# Substitutions in a nanobody designed against a haloacid dehalogenase-like hydrolase

The target is a bacterial haloacid dehalogenase-like hydrolase.

Target sequence: MTTEEYDASVAEWVATAKHPRFNKLYSECVYQPMLEVLAYLRANGFKTFIVSGGGQDFMRVWAEEVYGIPPQQVVGTNSKTVFEIRDGKAVLVKTLDNLFIDDKGGKPVGIHRFIGRRPVMSFGNSDGDKAMLEYATVGNPLPSFGLIVHHTDAVREYAYDANPKSSGRLVDALADAPKRGWVVVDMAKEWNTVFKK

Starting nanobody, numbered sequentially along the chain: QVQLQESGGGLVQPGGSLRLSCAASGSDESFFVMGWYRQAPGKQRELVAAIVGDRGTYYADSVKGRFTISRDNAKNTVYLQMNSLKPEDTAVYYCTARGPFSSGDYWGQGTQVTVSS

The two are predicted to dock like this:
């Protein structure tokens, strides 16, 4: 499958697929307060990035429209592509070779590899984000900030710590937040709107 | 909590057909990619077929034209229709699924397919 064929499949899926629990398009299941934070940071001269365990090529199709984050500022799990000429056209073909998993300890590695700068702010919501929060805040010679979004609003979204119904777990990062000075945001108490309207 | 349950494996003669099914349970989210890997004794696990979104399909060269992948999103189920089976198709077949934001795949326990006279 070429990258262009893959991108077309992603675009189609994002436009039509709905989250089973919320009955919304997945693109509509974004956290409104986080969109506001990203816009504020960019207005104040910060470059904003996605560093996620999710598929890099998947997220690059829609991240700019949804989050204002261009594809070159998206880091995720990725694999080798191979250059080919097919029917007189230059294409990239996706493979399964040389998988890079951008999760847990892989997130700081991905940041160095693909961005090339230590971050000064990190926002996470699971134990997969702990190393990234540490990379931004522990031993940084610059002022730095770490924030954890704690999913506590079971009425409007998932509530999970150790026993998630979806792909999130938050135990070790939450336990370490006091000693690291990370801010923990409680969704149930602090957010008026969970999803983008 | 996500569990993938394969079914439809078995013994079949060369040239025969089987249909594998894989139902996903224990998740409140849809899977963007679902697929099938296989592993024959003494060989590395290989990707056989995948469905990306609703219509994007991939097939290994060795099964192209003989196997068809499809999915039923309402049931969170992926199917592999295997026609014109050959002895070299003998393997344990594993279902996989990946959510849109997961860093890894979920895997089933596997189902045996044996193609023999």
């Amino acid at each position: 499958m070429t990258t262009e064929e893959y991108d077309a499949s992603v675009a189609e899926w994002v436009a039509t697929a709905k989250h089973p629990r919320f009955n919304k398009l997945y693109s509509e299941c974004v956290y409104q307060p986080m969109l506001e934070v990203l816009a504020y940071l960019r207005a104040n001269g910060f470059k904003t990035f996605i560093v996620s365990g999710g598929g890099q090529d998947f997220m690059r199709v829609w991240a700019e429209e949804v989050y204002g984050i261009p594809p070159q500022q998206v880091v995720g799990t990725n694999s080798k592509t191979v250059f080919e000429i097919r029917d007189g056209k230059a294409v990239l073909v996706k493979t399964l070779d040389n998988l890079f998993i951008d999760d847990k300890g892989g997130k700081p590695v991905g940041i160095h590899r693909f961005i090339g700068r230590r971050p000064v702010m990190s926002f996470g919501n699971s134990d997969g984000d702990k190393a990234m929060l540490e990379y931004a805040t522990v031993g940084n010679p610059l002022p730095s900030f770490g924030l954890i979004v704690h999913h506590t609003d079971a009425v409007r979204e998932y509530a999970y710590d150790a026993n998630p119904k979806s792909s999130g777990r938050l135990v070790d990062a939450l336990a370490d937040a006091p000693k690291r000075g990370w801010v923990v945001v409680d969704m149930a108490k602090e957010w008026n709107t969970v999803f983008k309207k | 909590q996500v569990q993938l349950q394969e079914s439809g494996g078995g013994l079949v003669q060369p040239g025969g057909s089987l249909r594998l099914s894989c139902a996903a349970s224990g998740s409140d989210e849809s899977f963007f990619v679902m697929g099938w890997y296989r592993q024959a004794p003494g060989k590395q696990r290989e990707l056989v077929a995948a469905i990306v979104g609703d219509r994007g399909t991939y097939y290994a060269d060795s099964v192209k034209g003989r196997f068809t992948i499809s999915r039923d999103n309402a049931k969170n189920t992926v199917y592999l229709q295997m026609n014109s089976l050959k002895p070299e198709d003998t393997a344990v077949y594993y279902c996989t699924a990946r959510g849109p934001f997961s860093s890894g795949d979920y895997w089933g326990q596997g189902t045996q397919v044996t193609v023999s006279s």

All structures and outcomes here are computed predictions, and none has been tested experimentally.

## 1. Arg55 to Tyr

Changing binder Arg55 to Tyr in CDR2 lowers computed binding, so the starting nanobody remains the working design. An aromatic ring replaces a flexible, positively charged side chain, but neither version is placed reliably on the target, so contacts cannot explain the drop.

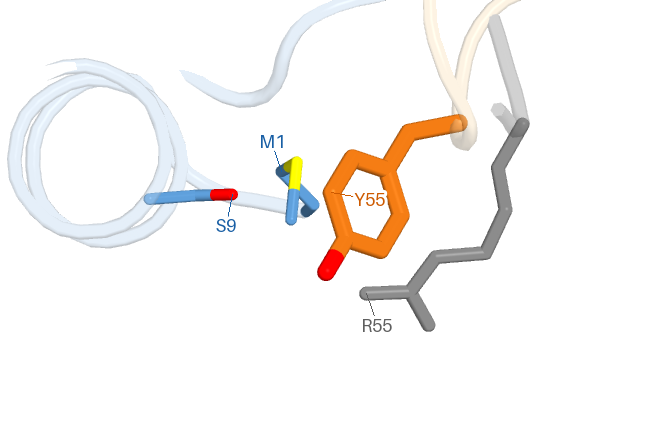
Arg55 to Tyr near target Met1 and Ser9, with the old binder laid onto the new pose, the old side chain gray, the new one orange and target residues blue. Each close-up shows one of several predicted models, with close polar atoms joined by dashes; some don't hold up in repeat predictions, and the text doesn't count them.

## 2. Phe32 to Thr

The candidate with Phe32 to Thr in CDR1 ranks worse and is set aside. Losing a large hydrophobic ring may remove useful packing surface, although the binder's placement is uncertain both before and after.

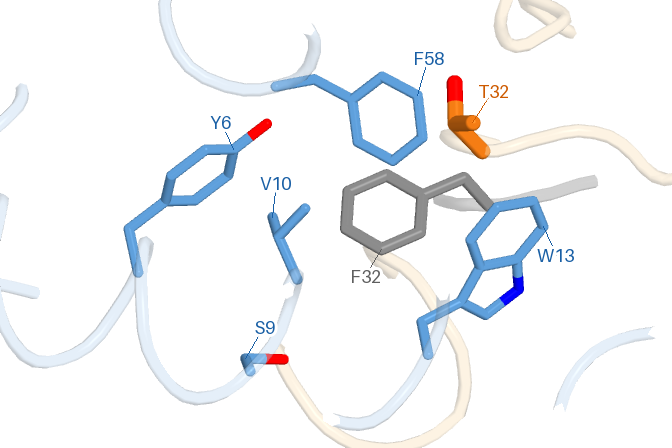
Phe32 to Thr, with target Tyr6, Ser9, Val10, Trp13 and Phe58.

## 3. Ser30 to Thr

Ser30 to Thr in CDR1 leaves computed binding about level and is not kept. The substitution preserves the hydroxyl and adds a methyl group, and the binder still lacks a dependable position on the target.

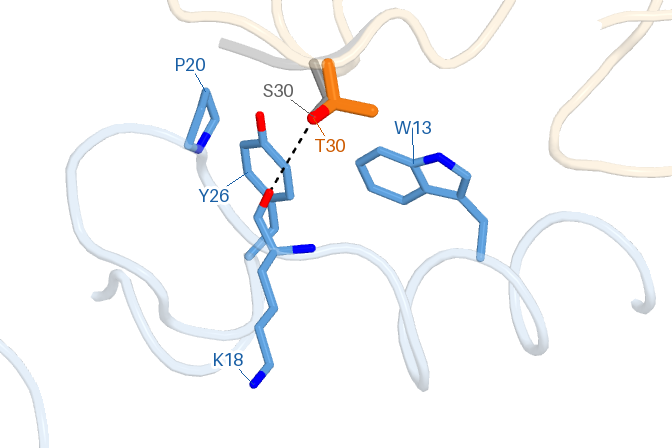
Ser30 to Thr, with target Trp13, Lys18, Pro20 and Tyr26.

## 4. Gly99 to Ser

With Gly99 to Ser in CDR3, computed binding goes up, and this candidate becomes the working design. The previously uncertain complex now has definable contacts, yet Ser99 itself makes no consistent one. Serine restricts the backbone more than glycine does, so it may act indirectly by steadying the loop.

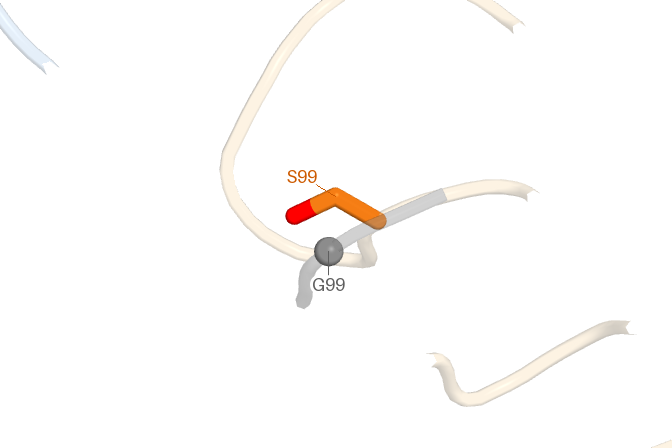
Gly99 to Ser, with no target residue close enough to be drawn.

## 5. Ser103 to Met

Ser103 to Met in CDR3 ranks far worse and is discarded. The serine lies against target Gly53 and Asp103, forming a main-chain hydrogen bond with Gly53 and a hydrogen bond to Asp103. With methionine, the binder no longer docks reliably. The longer side chain, which lacks a hydroxyl, probably cannot fit this close, polar site.

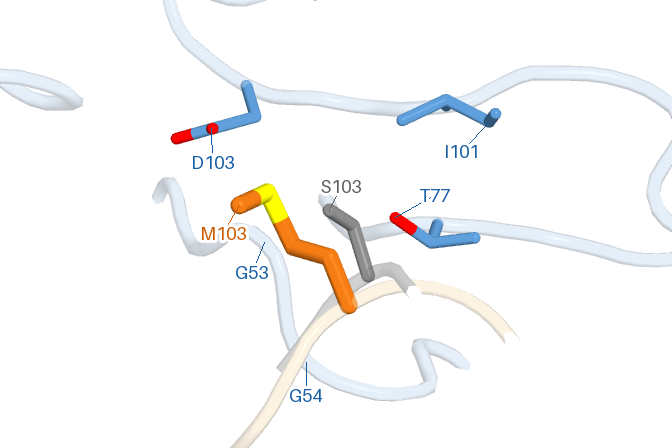
Ser103 to Met, with target Gly53, Gly54, Thr77, Ile101 and Asp103.

## 6. Phe101 to Val

Computed binding goes down with Phe101 to Val in CDR3, so phenylalanine stays. Its ring rests against target Tyr26 and Phe58, whereas valine only grazes target Gly54. Binder Ser30 gains contact with target Trp13, without offsetting the change. A short side chain that branches beside the backbone may suit this loop position poorly.

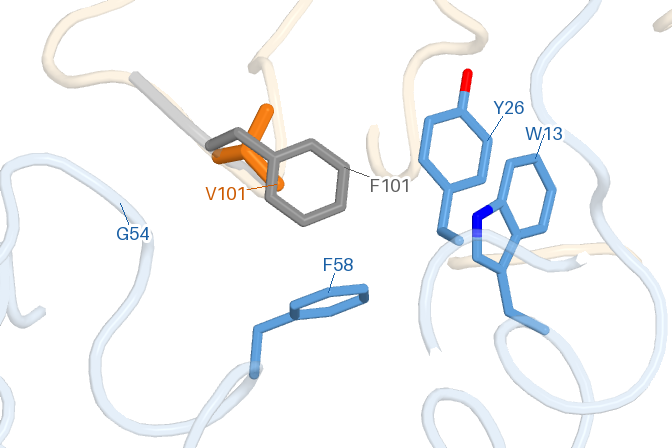
Phe101 to Val, with target Trp13, Tyr26, Gly54 and Phe58.

## 7. Glu29 to Asp

Glu29 to Asp in CDR1 ranks about the same, leaving the working design unchanged. Glutamate hydrogen-bonds to target Ser167, and the shorter aspartate bonds to neighboring Ser166 instead. The charge is preserved, and the exchange of polar partners appears roughly even.

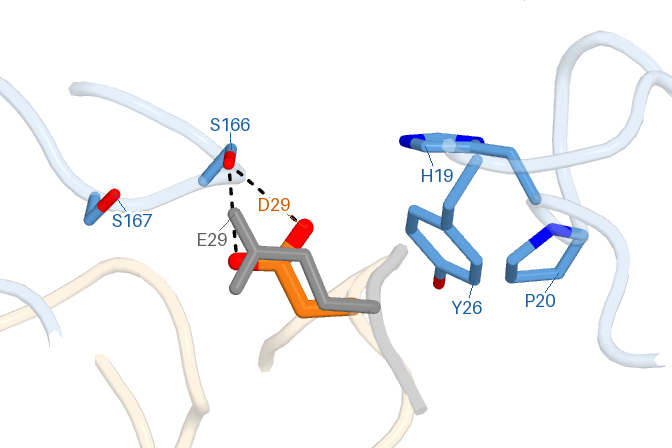
Glu29 to Asp, with target Pro20, Tyr26, Ser166 and Ser167.

## 8. Pro100 to Leu

Pro100 to Leu in CDR3 sends computed binding sharply down and is rejected. Proline nestles against target Trp13 and Phe58, while its backbone hydrogen-bonds to that of target Gly55. The leucine candidate has no well-defined placement. Hydrophobicity alone seems insufficient here, and proline's compact ring probably holds the loop in the shape these contacts require.

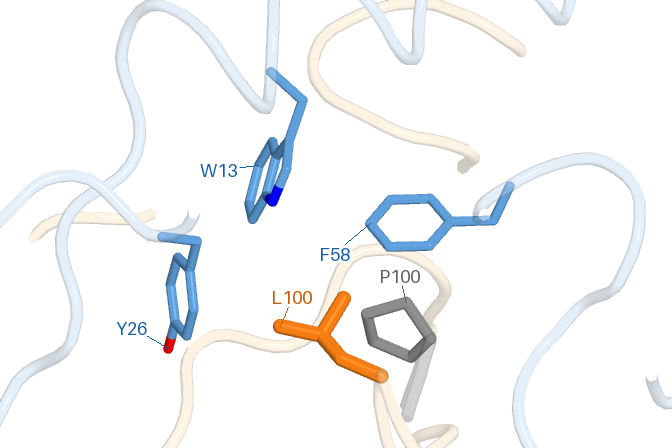
Pro100 to Leu, with target Trp13, Tyr26 and Phe58.

## 9. Asp28 to Val

Computed binding hardly moves with Asp28 to Val in CDR1, and aspartate is retained. It contacts target Arg21 and Tyr158, with a hydrogen bond to the tyrosine, while valine merely brushes target Pro20. Binder Phe101 also gains packing against target Trp13. Either that gain compensates, or the aspartate's contacts contribute little.

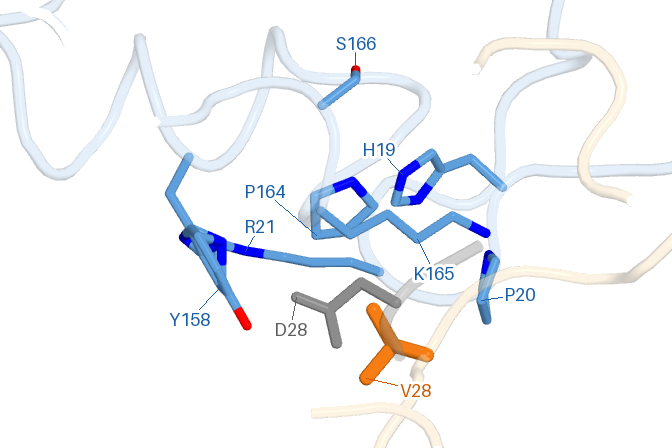
Asp28 to Val, with target Pro20, Arg21 and Tyr158.

## 10. Gly56 to Leu

The candidate with Gly56 to Leu in CDR2 ranks better, and Leu56 joins Ser99 in the working design. Glycine makes only glancing contact with target Met1 and Ser9, whereas leucine settles against both and against target Glu5. Binder Val52 also gains a backbone hydrogen bond to target Ser9. The added nonpolar bulk probably fills space beside the target's N-terminal helix and seats CDR2 more closely.

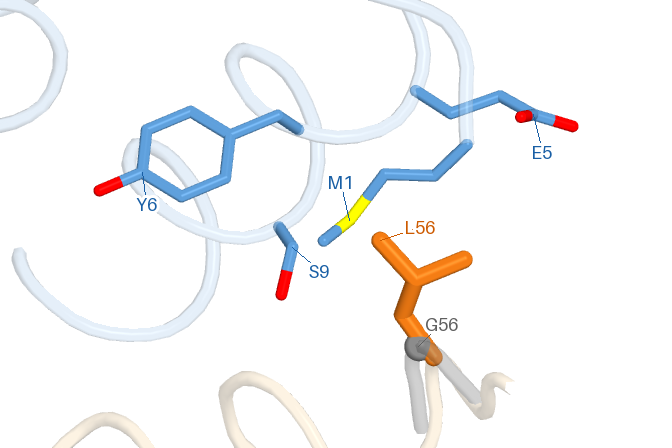
Gly56 to Leu, with target Met1, Glu5, Tyr6 and Ser9.

## 11. Ser30 to Pro

Ser30 to Pro in CDR1 ranks level with the working design and is not adopted. Serine touches target Tyr26 and hydrogen-bonds to it, including through its backbone. Proline, with neither an amide hydrogen nor a hydroxyl, loses that bonding but lies against target Tyr26 and Trp13. Binder Phe101 reaches Trp13 as well, so added packing may balance the lost polar interactions.

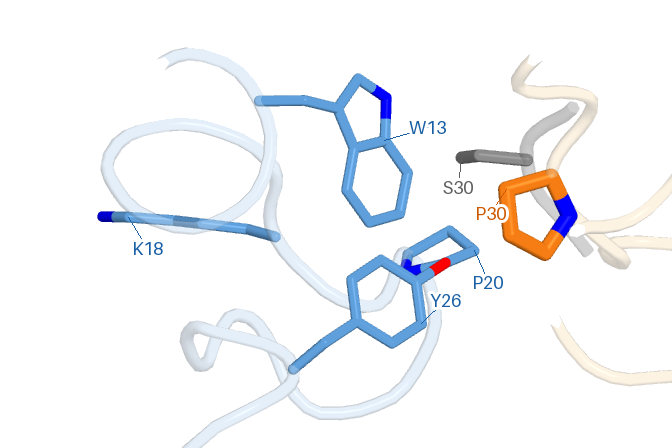
Ser30 to Pro, with target Trp13, Lys18, Pro20 and Tyr26.

## 12. Leu56 to Ile

Leu56 to Ile in CDR2 brings computed binding down, so leucine remains. Isoleucine preserves contact with target Met1 and Ser9 but loses Glu5. Because the side chains are isomers, shape is the likely cause: leucine branches farther from the backbone and may cover this surface better.

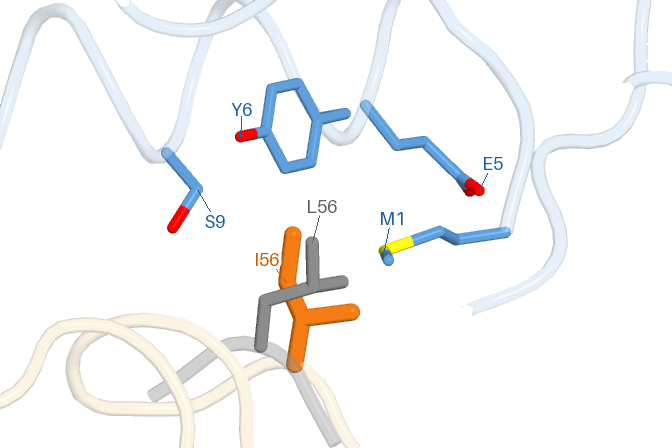
Leu56 to Ile, with target Met1, Glu5, Tyr6 and Ser9.

## 13. Glu29 to Gln

With Glu29 to Gln in CDR1, computed binding is essentially unchanged, and glutamate stays. In the current working design it only skims target Pro20 and Tyr26, and glutamine does likewise. Together with the aspartate result, this suggests that neither charge nor exact length matters much here.

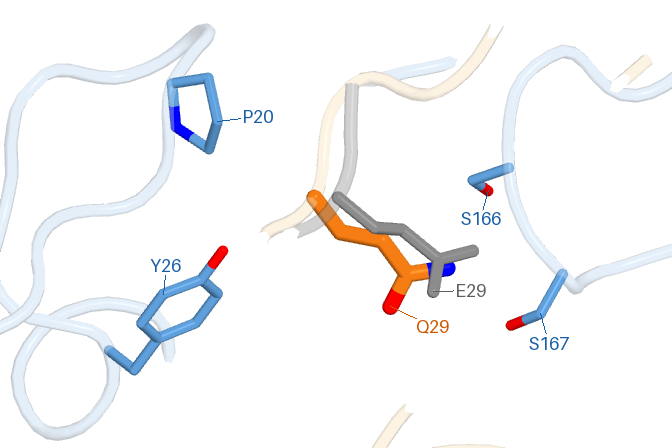
Glu29 to Gln, with target Pro20, Tyr26, Ser166 and Ser167.

## 14. Phe101 to Asn

Phe101 to Asn in CDR3 ranks about the same and is not carried forward. Aromatic packing against target Tyr26 and Phe58 gives way to faint contact with target Tyr26 and Gly54. Valine also loses that packing yet ranks worse, so contacts alone do not explain the difference. The loop may accommodate asparagine's backbone preferences more readily.

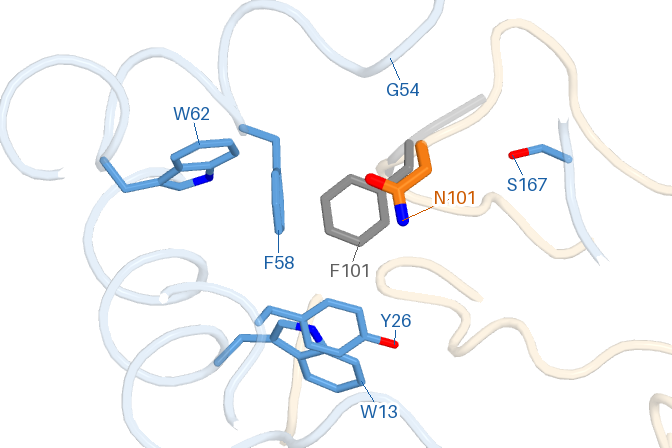
Phe101 to Asn, with target Trp13, Tyr26, Gly54 and Phe58.

## 15. Phe32 to Tyr

The candidate carrying Phe32 to Tyr in CDR1 ranks worse and is dropped. Phenylalanine sits among target Tyr6, Ser9, Val10, Trp13 and Phe58. Tyrosine keeps most of that packing and hydrogen-bonds to target Ser9 and the backbone of Val10. A close approach between like charges, binder Asp54 and target Glu12, also disappears. These apparent gains do not account for the outcome, but burying a hydroxyl in a snug, largely hydrophobic pocket may cost more than they return.

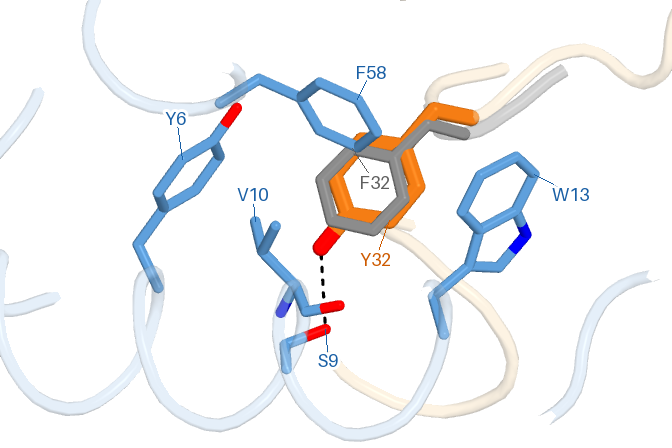
Phe32 to Tyr, with target Tyr6, Ser9, Val10, Trp13 and Phe58.

## 16. Phe101 to Leu

Computed binding holds steady with Phe101 to Leu in CDR3, and the working design keeps phenylalanine. Leucine maintains contact with target Phe58 and trades target Tyr26 for Trp62. An aromatic ring therefore seems optional. Of the residues tried here, only valine branches at the beta carbon, which may be why it alone ranks worse.

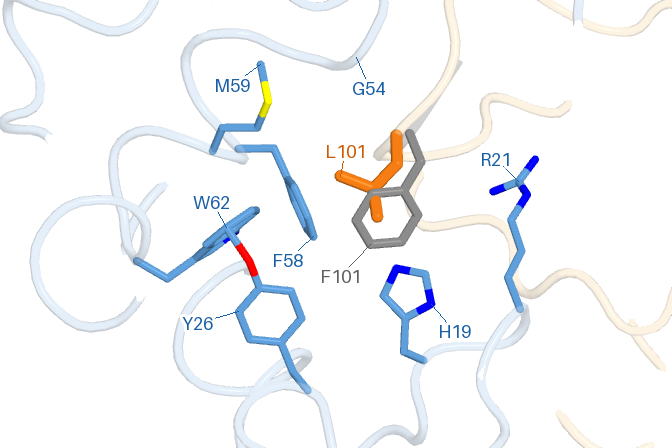
Phe101 to Leu, with target Tyr26, Phe58 and Trp62.

## 17. Asp54 to Pro

Asp54 to Pro in CDR2 raises computed binding and enters the working design. Aspartate places a negative charge close to target Glu12, whereas the uncharged proline fits against target Glu12 and Trp13. Relief of repulsion, new packing and a stiffer loop could all contribute, and this substitution does not separate them.

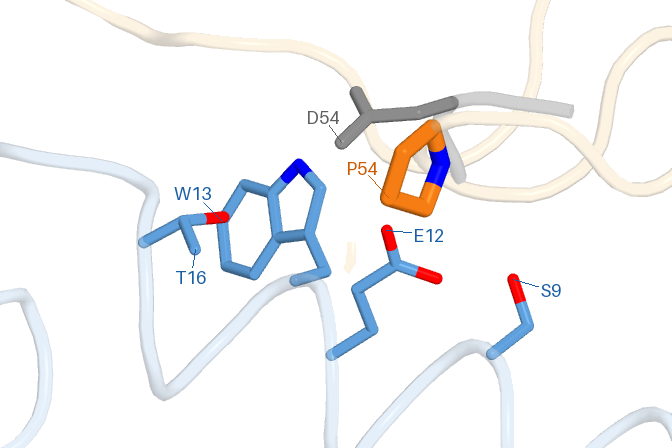
Asp54 to Pro, with target Ser9, Glu12, Trp13 and Thr16.

## 18. Ser30 to Thr

Ser30 to Thr in CDR1, now made in the current working design, again ranks about the same and is not kept. Both residues form a backbone hydrogen bond to target Tyr26, while packing shifts from Tyr26 to target Trp13. The extra methyl group seems to be accommodated without a net benefit.

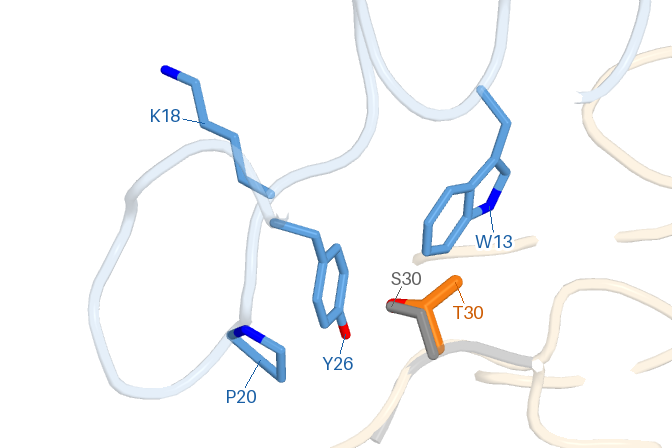
Ser30 to Thr, with target Trp13, Lys18, Pro20 and Tyr26.

## The final design and what the predictions favor

The best design combines Gly99 to Ser, Gly56 to Leu and Asp54 to Pro. It ranks far better than the starting nanobody, and its interface is predicted with moderate confidence.

Final sequence: QVQLQESGGGLVQPGGSLRLSCAASGSDESFFVMGWYRQAPGKQRELVAAIVGPRLTYYADSVKGRFTISRDNAKNTVYLQMNSLKPEDTAVYYCTARSPFSSGDYWGQGTQVTVSS

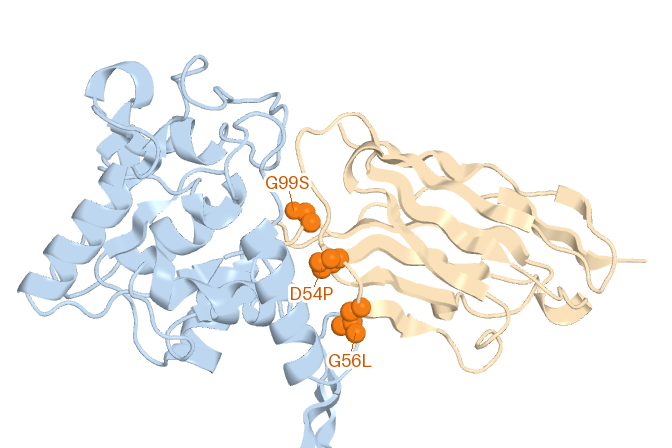
The whole final complex, with the target pale blue, the binder pale orange and side chains that differ from the start as orange spheres.

The predictions favor a binder that covers the hydrophobic surface around target Trp13 and Phe58 with closely fitting side chains. Binder position 32 prefers phenylalanine to either threonine or tyrosine. In CDR3, the compact Pro100 and the small, polar Ser103 pair with the target backbone at Gly55 and Gly53, and Ser99 may support them indirectly. Binder Val33 and Arg98 contact target Leu96, but their importance is untested.

Along the target's N-terminal helix, the favored binder residues are leucine at position 56 and proline at 54. Between them, Arg55 forms a modelled salt bridge with target Glu12. Binder positions 28, 29 and 30 tolerate the substitutions tried, and position 101 accepts phenylalanine, leucine or asparagine.

The predictions argue most strongly against the longer side chains tried in CDR3, leucine at binder position 100 and methionine at 103. They also disfavor aspartate beside target Glu12, glycine at binder positions 56 and 99, and the beta-branched isoleucine at 56 and valine at 101.